The starting design was a 64-residue minibinder of three helices, modelled against a lysozyme inhibitor of the LprI family from Neisseriaceae.

Target: MKKALLVAAILLAGGSVYAETNIDYQSQYDQCVDRITAPYNGAIAACARSVDALVSEDLNNTYENIYNFYANDNNPYSPETARLLKASQVAYLDYRSKMCQFRNRIGAMPMDVICPMEMNIRRLRELQEYKLGQ

Starting design: MSIMDRLNFDEVGREEVKQEVIDFLEEYDASDPDGPLTDEDIEEIAELVVETMEEIVEERRAQQ

A model of the two together, with the target as the first chain:
């Protein structure tokens, strides 16, 4: 009697420990502004700056996790993939700077803090969508 | 140390983050002659902002 007992060890369950976040940063900013009784420009700016600080941390962590996955992979094409992602992030930061300078000149206060927050929220979603498609 | 780490660790880290918001508010408000904030207003706004940051941090924790 032959029982081919497969040790169906799900050895692939030990994948990388990567915490993906799905936070609606725009809603958090909107709620911050709505809670302020006297919405002076400074108060609105404090909401935007503080939300932007957190979305920036999430964005940087998301970028680094994707970059490191390809940079440390043994596939011979993965180093070029990592290089392209890095180049895209460098280009994004330059684009954000220039676009926010433009918006600050034509927009209402406090656009200097709102603009980078809004752009970082969109960039984070973009990188997260790529990761989900993997 | 990240903002996330400081808000998670203890009251010292939280007070550091809150003071950074206060410092920003004082500097930004000084340039706006039409809407001066009192010290009490600044304290109240900074607390509300830090509460928003704490809500974000808690949502991140809940998703991990």
């Amino acid at each position: 009697m032959k029982k081919a007992l497969l040790v169906a060890a799900i050895l692939l369950a030990g994948g990388s420990v990567y915490a993906e976040t799905n936070i609606d940063y725009q809603s958090q900013y909107d709620q911050c502004v709505d809670r302020i009784t006297a919405p002076y420009n400074g108060a609105i700016a404090a909401c935007a700056r503080s939300v932007d600080a957190l979305v920036s941390e999430d964005l940087n962590n998301t970028y680094e996790n994707i970059y490191n996955f390809y940079a440390n992979d043994n596939n011979p094409y993965s180093p070029e993939t990592a290089r392209l992602l890095k180049a895209s992030q460098v280009a994004y930061l330059d684009y954000r700077s220039k676009m926010c300078q433009f918006r600050n000149r034509i927009g209402a206060m406090p656009m200097d803090v709102i603009c980078p927050m809004e752009m970082n929220i969109r960039r984070l979603r973009e990188l997260q969508e790529y990761k989900l498609g993997q | 140390m990240s903002i996330m780490d400081r808000l998670n660790f203890d009251e010292v880290g939280r007070e550091e983050v809150k003071q950074e918001v206060i410092d920003f508010l004082e500097e930004y408000d000084a340039s706006d002659p039409d809407g001066p904030l009192t010290d009490e207003d600044i304290e109240e706004i900074a607390e509300l902002v830090v509460e928003t940051m704490e809500e974000i941090v808690e949502e991140r924790r809940a998703q991990q």

The binder laid its second and third helices across a largely helical surface. From helix 2, Phe24, Leu25 and Tyr28 covered the target's small Gly42, Ala45 and Ala46, and Tyr28 hydrogen-bonded to the target's Asp112. Helix 3 ran from Ile45, against the target's Ile36 and Ala43, through Val49, Thr52, Met53 and Ile56 to Arg60, near the target's Ile23 and Leu54. Helix 1 contributed Ile3, beside the target's Leu54 and Glu57. All structures and changes in binding described here were computed, and none was measured.

The first mutant, M4S with D10G, was predicted to bind more tightly and became the baseline. Met4 in helix 1 had only grazed the target's Glu57, whereas the serine hydroxyl hydrogen-bonded to it. Loop position 10 had no lasting target contact either way. The new bond is a plausible contributor, although the glycine could have acted through the binder's own conformation.

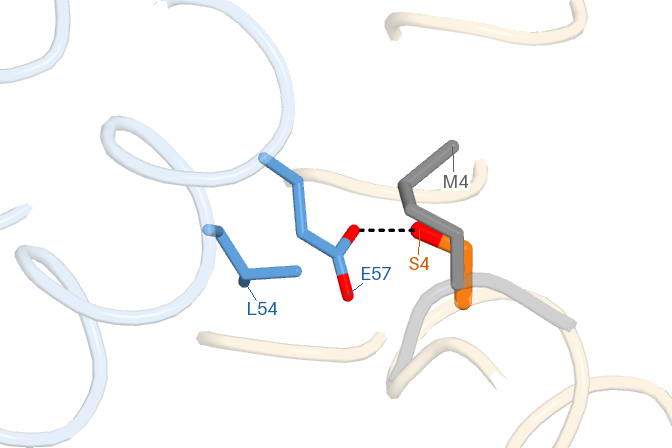
M4S beside the target's Leu54 and Glu57, with the old side chain gray, the new one orange and target residues blue. These views use one predicted model apiece and draw its polar contacts as dashes; the text counts only contacts that most of the models share.

With P33M, L37A, R60Y and Q64H, predicted binding was essentially unchanged, and the baseline stayed. Tyr60 gave up the arginine's salt bridges to the target's Glu57 and Asp58 but lay against Ile23 and Asp58 and hydrogen-bonded to Asn61. His64 bonded to the target's Lys131, while neither Met33 nor Ala37 engaged the target. Either the salt bridges were worth little or the new contacts compensated.

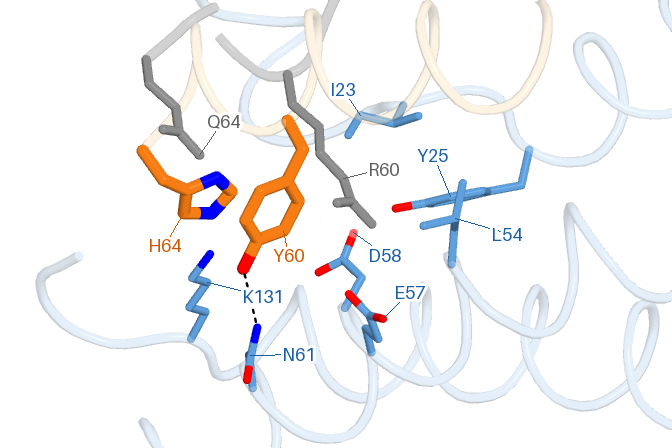
R60Y and Q64H near the target's Ile23, Glu57, Asp58, Asn61 and Lys131.

E20K and V57F together reduced predicted binding and were dropped. Glu20 in helix 2 had brushed the target's Arg49, and Val57 in helix 3 its Leu54; neither replacement held a contact. A lysine near an arginine may be repelled, but such marginal contacts do not settle the cause.

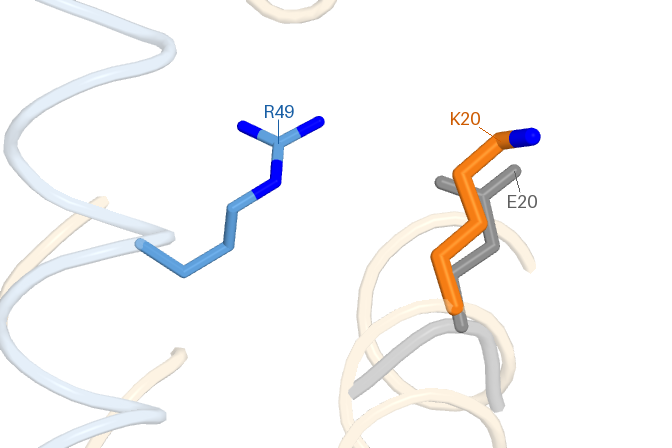
E20K and the target's Arg49.

The combination of E26D, T52N and M53A left predicted binding about the same and was not kept. In helix 3, Asn52 traded the threonine's hydrogen bond to the target's Arg35 for bonds to Gln28, while staying against Cys32. Ala53 largely lost the methionine's hold on the target's Ser50 and Leu54, and position 26 remained uninvolved. Polar gains may have offset lost packing.

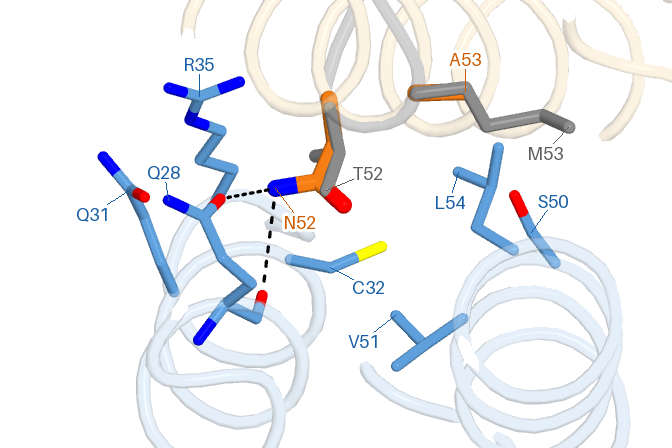
T52N and M53A among the target's Gln28, Cys32, Arg35, Ser50 and Leu54.

S4Y with L25I made no appreciable difference to predicted binding, so the baseline stood. Tyr4 lost the hydrogen bond to the target's Glu57, and Ile25 kept the target's Ala46 but not Gly42. Meanwhile the binder's Asp32 gained a bond to the target's Asn41. The serine's bond therefore seemed dispensable, at least in this combination.

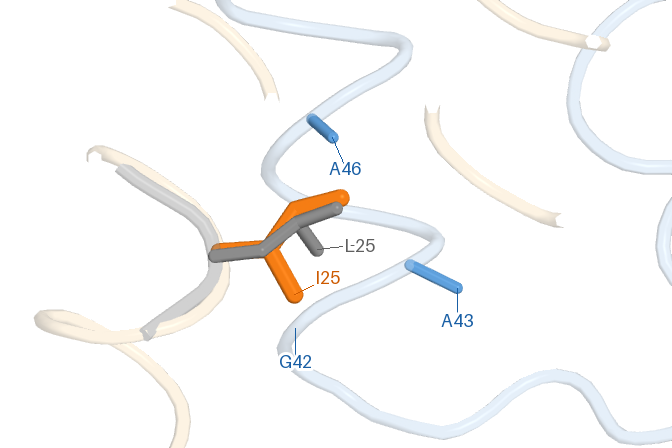
L25I over the target's Gly42, Ala43 and Ala46.

Predicted binding was improved by L37R, E58A and R60I, and this mutant became the baseline. Ile60 shed the arginine's hydrogen bonds and salt bridges, retaining only a nonpolar contact with the target's Ile23. Arg37 lay against the target's Tyr40 as the leucine had, and position 58 stayed off the interface. The binder's Ile45, Thr52 and Val57 gained contacts with the target's Tyr40, Gln28 and Leu54, respectively. Helix 3 may have seated better, with packing outweighing salt bridges that must compete with water, though no single substitution can be credited.

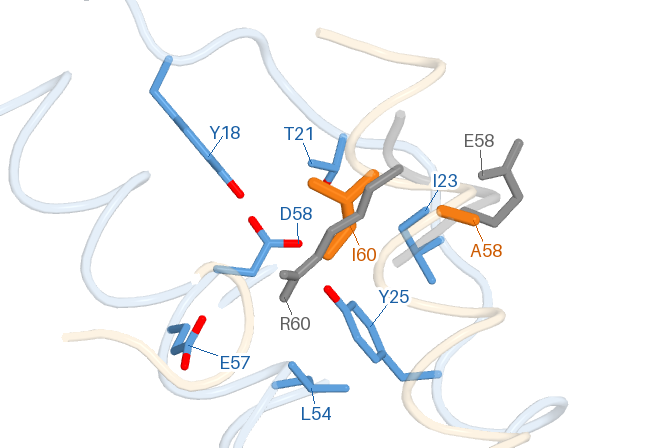
R60I and E58A near the target's Ile23, Tyr25, Leu54, Glu57 and Asp58.

The mutant carrying E20D, I45L, I60T and Q63T was predicted to bind more weakly and was set aside. Asp20 formed a salt bridge with the target's Arg49, and Leu45 kept the isoleucine's partners. However, the smaller, more polar Thr60 scarcely reached the target's Ile23, and Thr63 lost the glutamine's hydrogen bond to the backbone of the target's Asn22. Loosening this end of helix 3 may have cost more than the salt bridge returned.

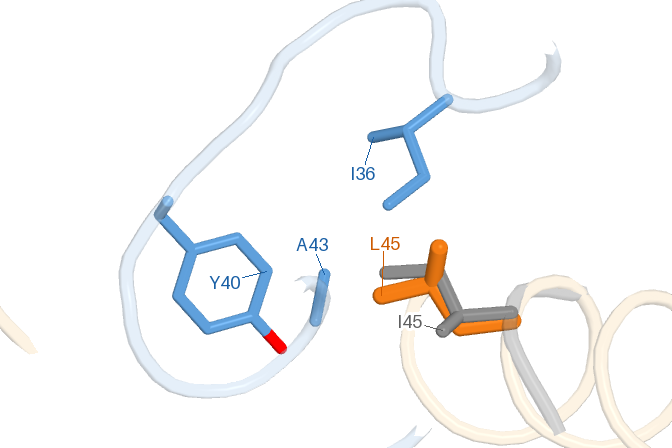
I45L against the target's Ile36, Tyr40 and Ala43.

F24L, L25Y and Y28F, all in helix 2, sharply reduced predicted binding and were discarded. Leu24 kept the target's Arg49 but left Ala45 and Ala46. Tyr25 reached toward the target's Tyr40, also leaving Ala46. Phe28 lost the bond to the target's Asp112 and moved from the Asn41 and Pro110 region toward Arg49 and Val113. The likely problem was the collective loss of a close fit over the target's small residues.

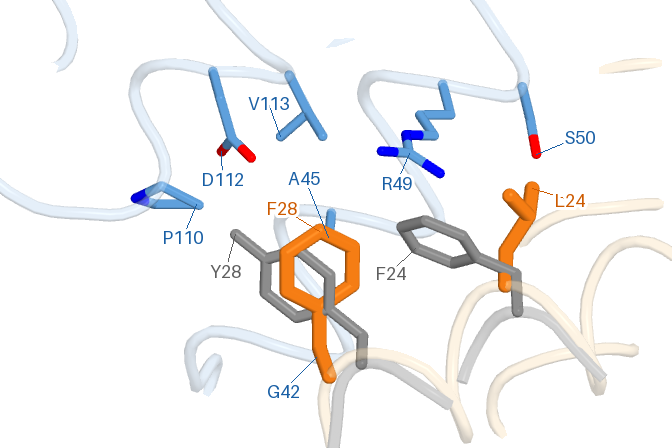
Y28F and F24L near the target's Gly42, Ala45, Arg49, Pro110 and Asp112.

S4M, G10D, R37L and I60R, each restoring a starting residue, reduced predicted binding and were not adopted. Met4 lost the bonds to the target's Glu57, while positions 10 and 37 kept their contacts or lack of them. Arg60 again bonded to the target's Tyr25 and Asp58, but the binder's Ile45 and Val57 let go of the target's Tyr40 and Leu54. This fitted the idea that packing along helix 3 mattered more than the arginine's polar contacts.

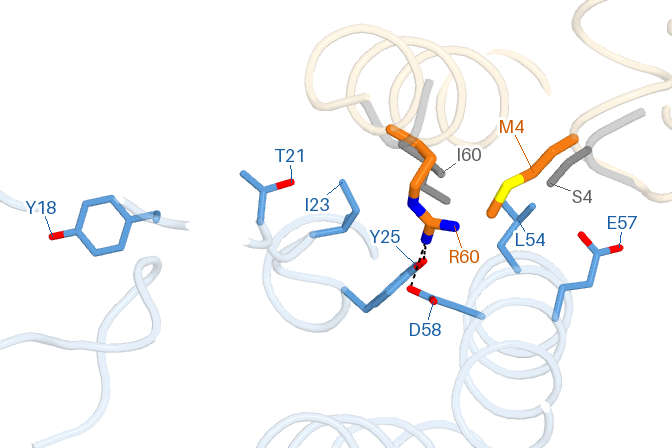
I60R and S4M near the target's Ile23, Tyr25, Glu57 and Asp58.

For Y28R, I45V, E55L and V57T, predicted binding held level, and the baseline was retained. Arg28 replaced the tyrosine's broad contact with a salt bridge to the target's Asp112. Val45 still met the target's Ile36 and Ala43, though not Tyr40. Leu55 gave up the salt bridge to the target's Arg35, and Thr57 drew back from its Leu54. Charge pairing at position 28 may have compensated, but the contacts do not fully explain this tolerance.

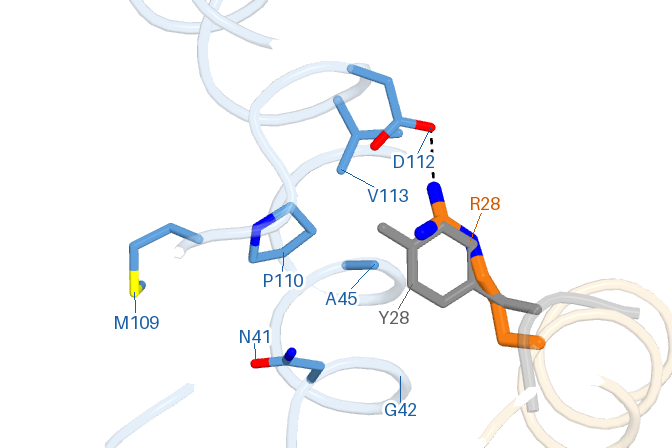
Y28R near the target's Asn41, Met109, Pro110 and Asp112.

A mutant with L25F, D32Y, T52Q and I56H was predicted to bind far more weakly and was dropped. Phe25 left the target's Ala46 for Tyr40 and Ala43, and Tyr32 in the loop met the target's Met109. Gln52 added hydrogen bonds to the target's Gln28, while His56 put a polar ring against its Ile23, Tyr25 and Leu54. The binder's Leu48 lost the target's Arg35 and Ile36, suggesting that the larger side chains disturbed the seating of the helices.

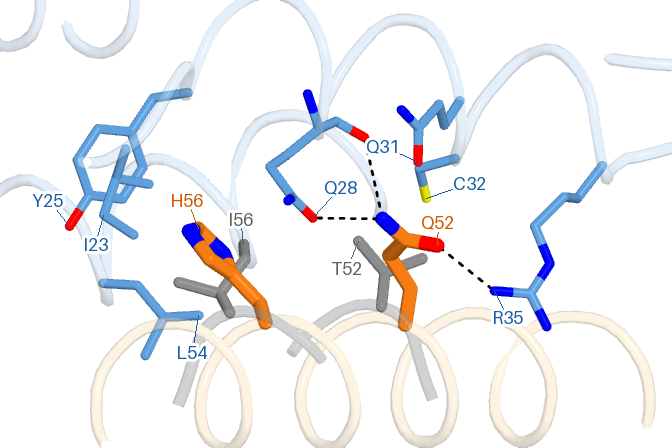
I56H and T52Q among the target's Ile23, Tyr25, Gln28, Arg35 and Leu54.

L25P, Y28F, R37E and I56V brought a large fall in predicted binding and were not carried forward. The binder shifted on the target, leaving positions 25, 28 and 37 without stable contacts, and Val56 met the target's Cys32 instead of Tyr25, Gln28 and Leu54. Proline lacks the amide hydrogen needed within a helix, so distortion of helix 2 is a reasonable suspect.

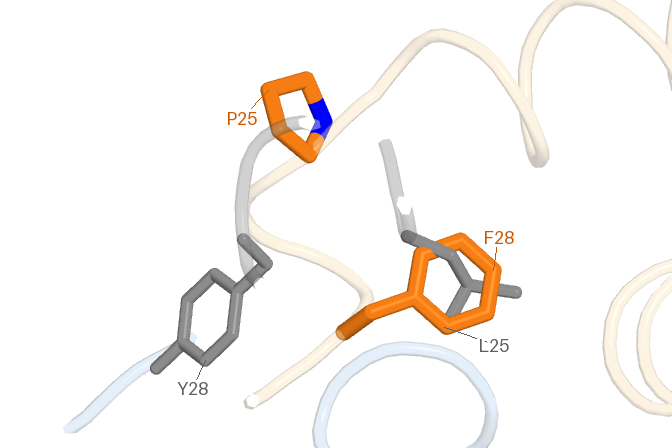
Y28F and L25P, with the old binder laid onto the new pose and no target residue close enough to draw.

With S4Y, F9E, R37L and I60R, predicted binding was greatly reduced, and the baseline stayed. The pose moved, and the binder's Ile3 and Tyr4 lost hold of the target around Leu54 and Glu57. Leu37 still met the target's Tyr40, and Arg60 rebuilt its salt bridges to Glu57 and Asp58. Position 9 had no steady target contact before or after, so any effect of its new charge was presumably indirect.

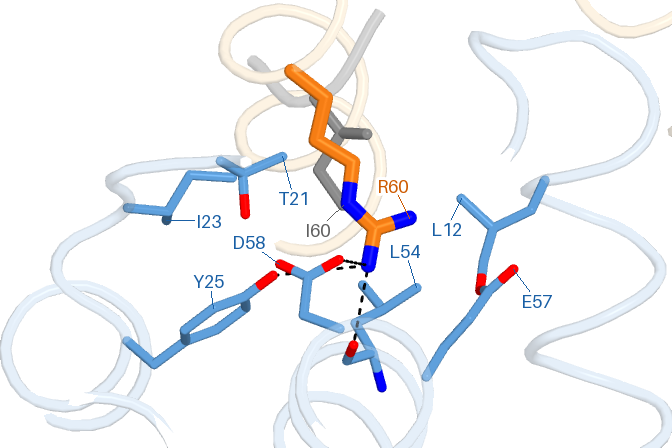
I60R near the target's Ile23, Tyr25, Leu54, Glu57 and Asp58.

Y28F and E55D left predicted binding effectively unchanged and were not kept. Phe28 lost the target's Asp112 and Pro110 but stayed over Asn41, Gly42, Ala45 and Met109, and Asp55 preserved the salt bridge to the target's Arg35. The tyrosine hydroxyl thus seemed to add little, and Y28F alone was unlikely to explain the earlier large losses.

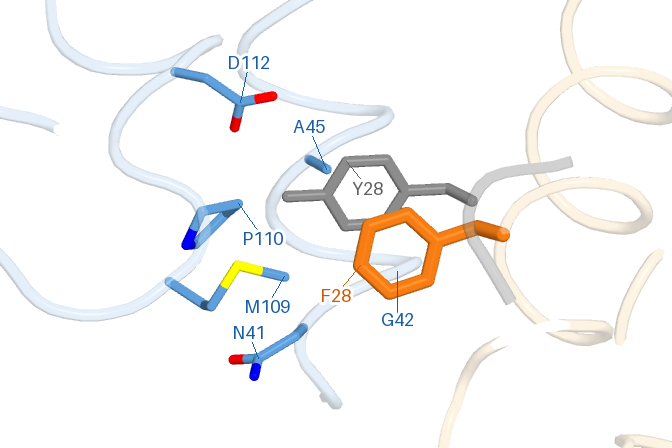
Y28F near the target's Asn41, Gly42, Ala45, Met109 and Asp112.

The mutant combining I3V, F9A, L25I and L48I was predicted to bind more tightly and became the baseline. Val3 kept the contact with the target's Leu54 and the backbone bond to Glu57. Ile25 rested on the target's Ala46 alone, Ile48 still met its Arg35 and Ile36, and Ala9 stayed off the interface. The binder's Asp32 gained the target's Asn41, while Tyr28 lost its Gly42. These small differences do not explain the gain, and L25I had previously appeared in a neutral mutant.

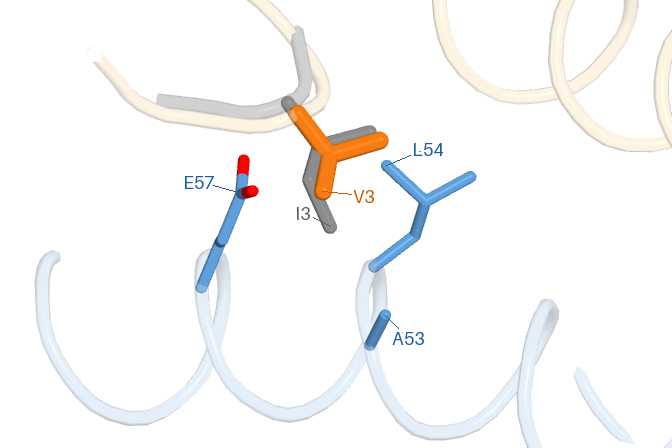
I3V beside the target's Ala53, Leu54 and Glu57.

S31V with T52W reduced predicted binding and was dropped. Position 31 only skimmed the target's Met109 either way. Trp52 lay across the target's Gln31, Cys32 and Arg35 but lost the threonine's hydrogen bond. The binder's Val49 came off the target's Cys32 and Cys47, and Ile56 off its Tyr25, as though the indole had propped helix 3 away.

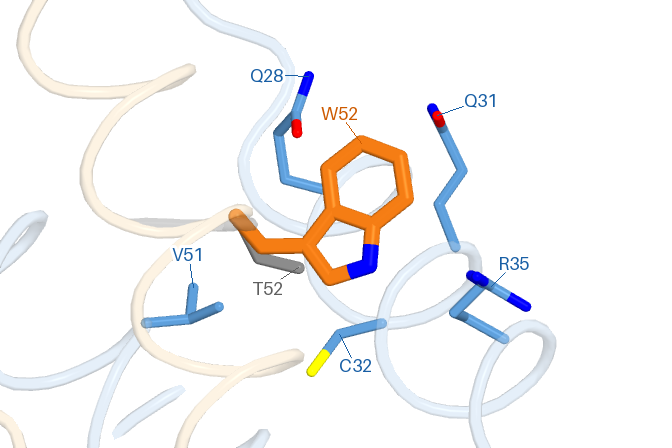
T52W among the target's Gln28, Gln31, Cys32 and Arg35.

I42M, V49E and M53L were together predicted to weaken binding greatly and were discarded. Met42 lost a faint contact with the target's Tyr40, and Leu53 kept the methionine's partners. Glu49 lost the target's Cys32 and placed a carboxylate against Ala46 and Cys47. Although it hydrogen-bonded to the Cys47 backbone, burying a charge in this nonpolar site was probably costly.

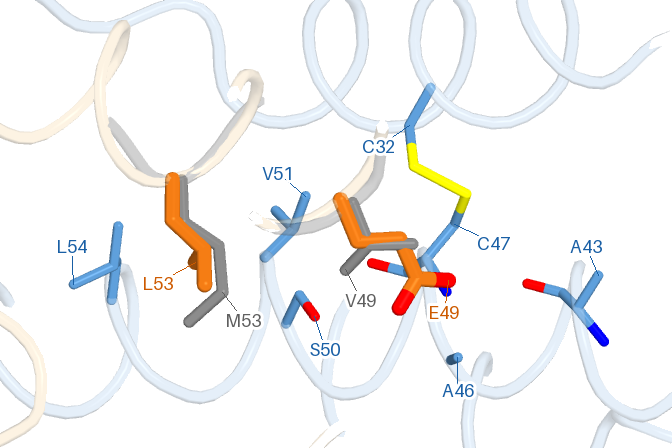
V49E and M53L near the target's Cys32, Ala46, Cys47, Ser50 and Leu54.

Predicted binding was reduced by I45S and I56L, so the baseline stood. Ser45 hydrogen-bonded to the target's Tyr40 but no longer covered Ile36 and Ala43. Leu56 kept the isoleucine's partners and added the target's Val51, while the binder's Thr52 lost its bond to the target's Arg35. Uncovering the nonpolar patch at position 45 is the more obvious explanation.

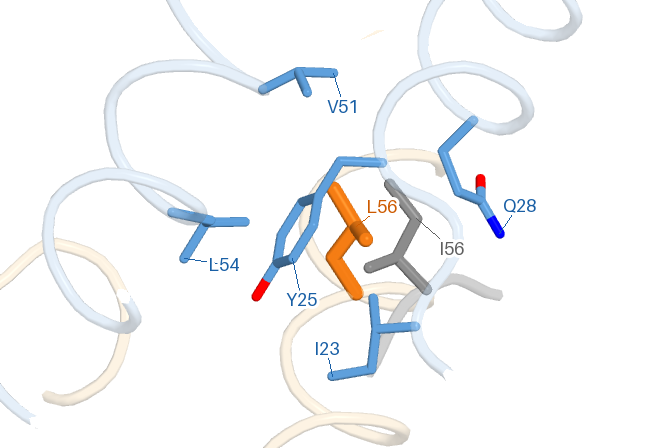
I56L among the target's Tyr25, Gln28, Val51 and Leu54.

The mutant with F24Y, I25W and E59R was predicted to bind more weakly and was not kept. Tyr24 retained the target's Ala45, Ala46 and Arg49 but lost Val113. Trp25 spread onto the target's Gly42 and Tyr40, bonding to the latter, and Arg59 met its Ile23 as the glutamate had. The binder's Tyr28 lost packing against the target's Asp112, so the extra bulk may have displaced helix 2.

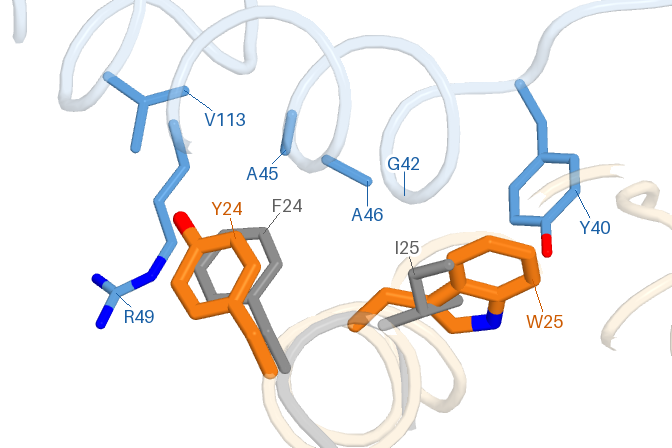
F24Y and I25W near the target's Tyr40, Gly42, Ala46, Arg49 and Val113.

The best design overall carried I3V, M4S, F9A, D10G, L25I, L37R, L48I, E58A and R60I. It was predicted to bind far more tightly than the start, with a confidently modelled interface.

Final design: MSVSDRLNAGEVGREEVKQEVIDFIEEYDASDPDGPRTDEDIEEIAEIVVETMEEIVAEIRAQQ

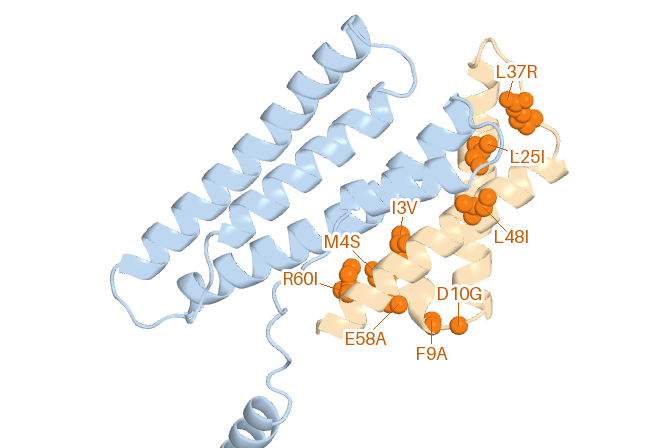
The final complex, with the target pale blue, the binder pale orange and side chains that differ from the start as orange spheres.

Because substitutions always came in groups, the preferences at individual positions remain inferences. On binder helix 2, the predictions favored Phe24 over the target's Ala45, Ala46 and Arg49, and leucine or isoleucine at 25 against its Ala46. Position 28 accepted tyrosine, phenylalanine or an arginine paired with the target's Asp112. Along helix 3, they favored branched nonpolar side chains: Ile45 on the target's Ile36 and Ala43, Ile48 by Arg35 and Ile36, Val49 on Cys32 and Cys47, Ile56 between Tyr25 and Leu54, and Ile60 on Ile23. Binder position 52 suited a compact polar residue, threonine or asparagine. In helix 1, a small aliphatic residue at 3 and serine at 4 fitted beside the target's Leu54 and Glu57.

The predictions argued against aromatics or proline at binder position 25, long or bulky side chains at 52, a charge at 49, serine at 45 and a return to arginine at 60. Added hydrogen bonds and salt bridges did not rescue mutants that lost their close nonpolar fit.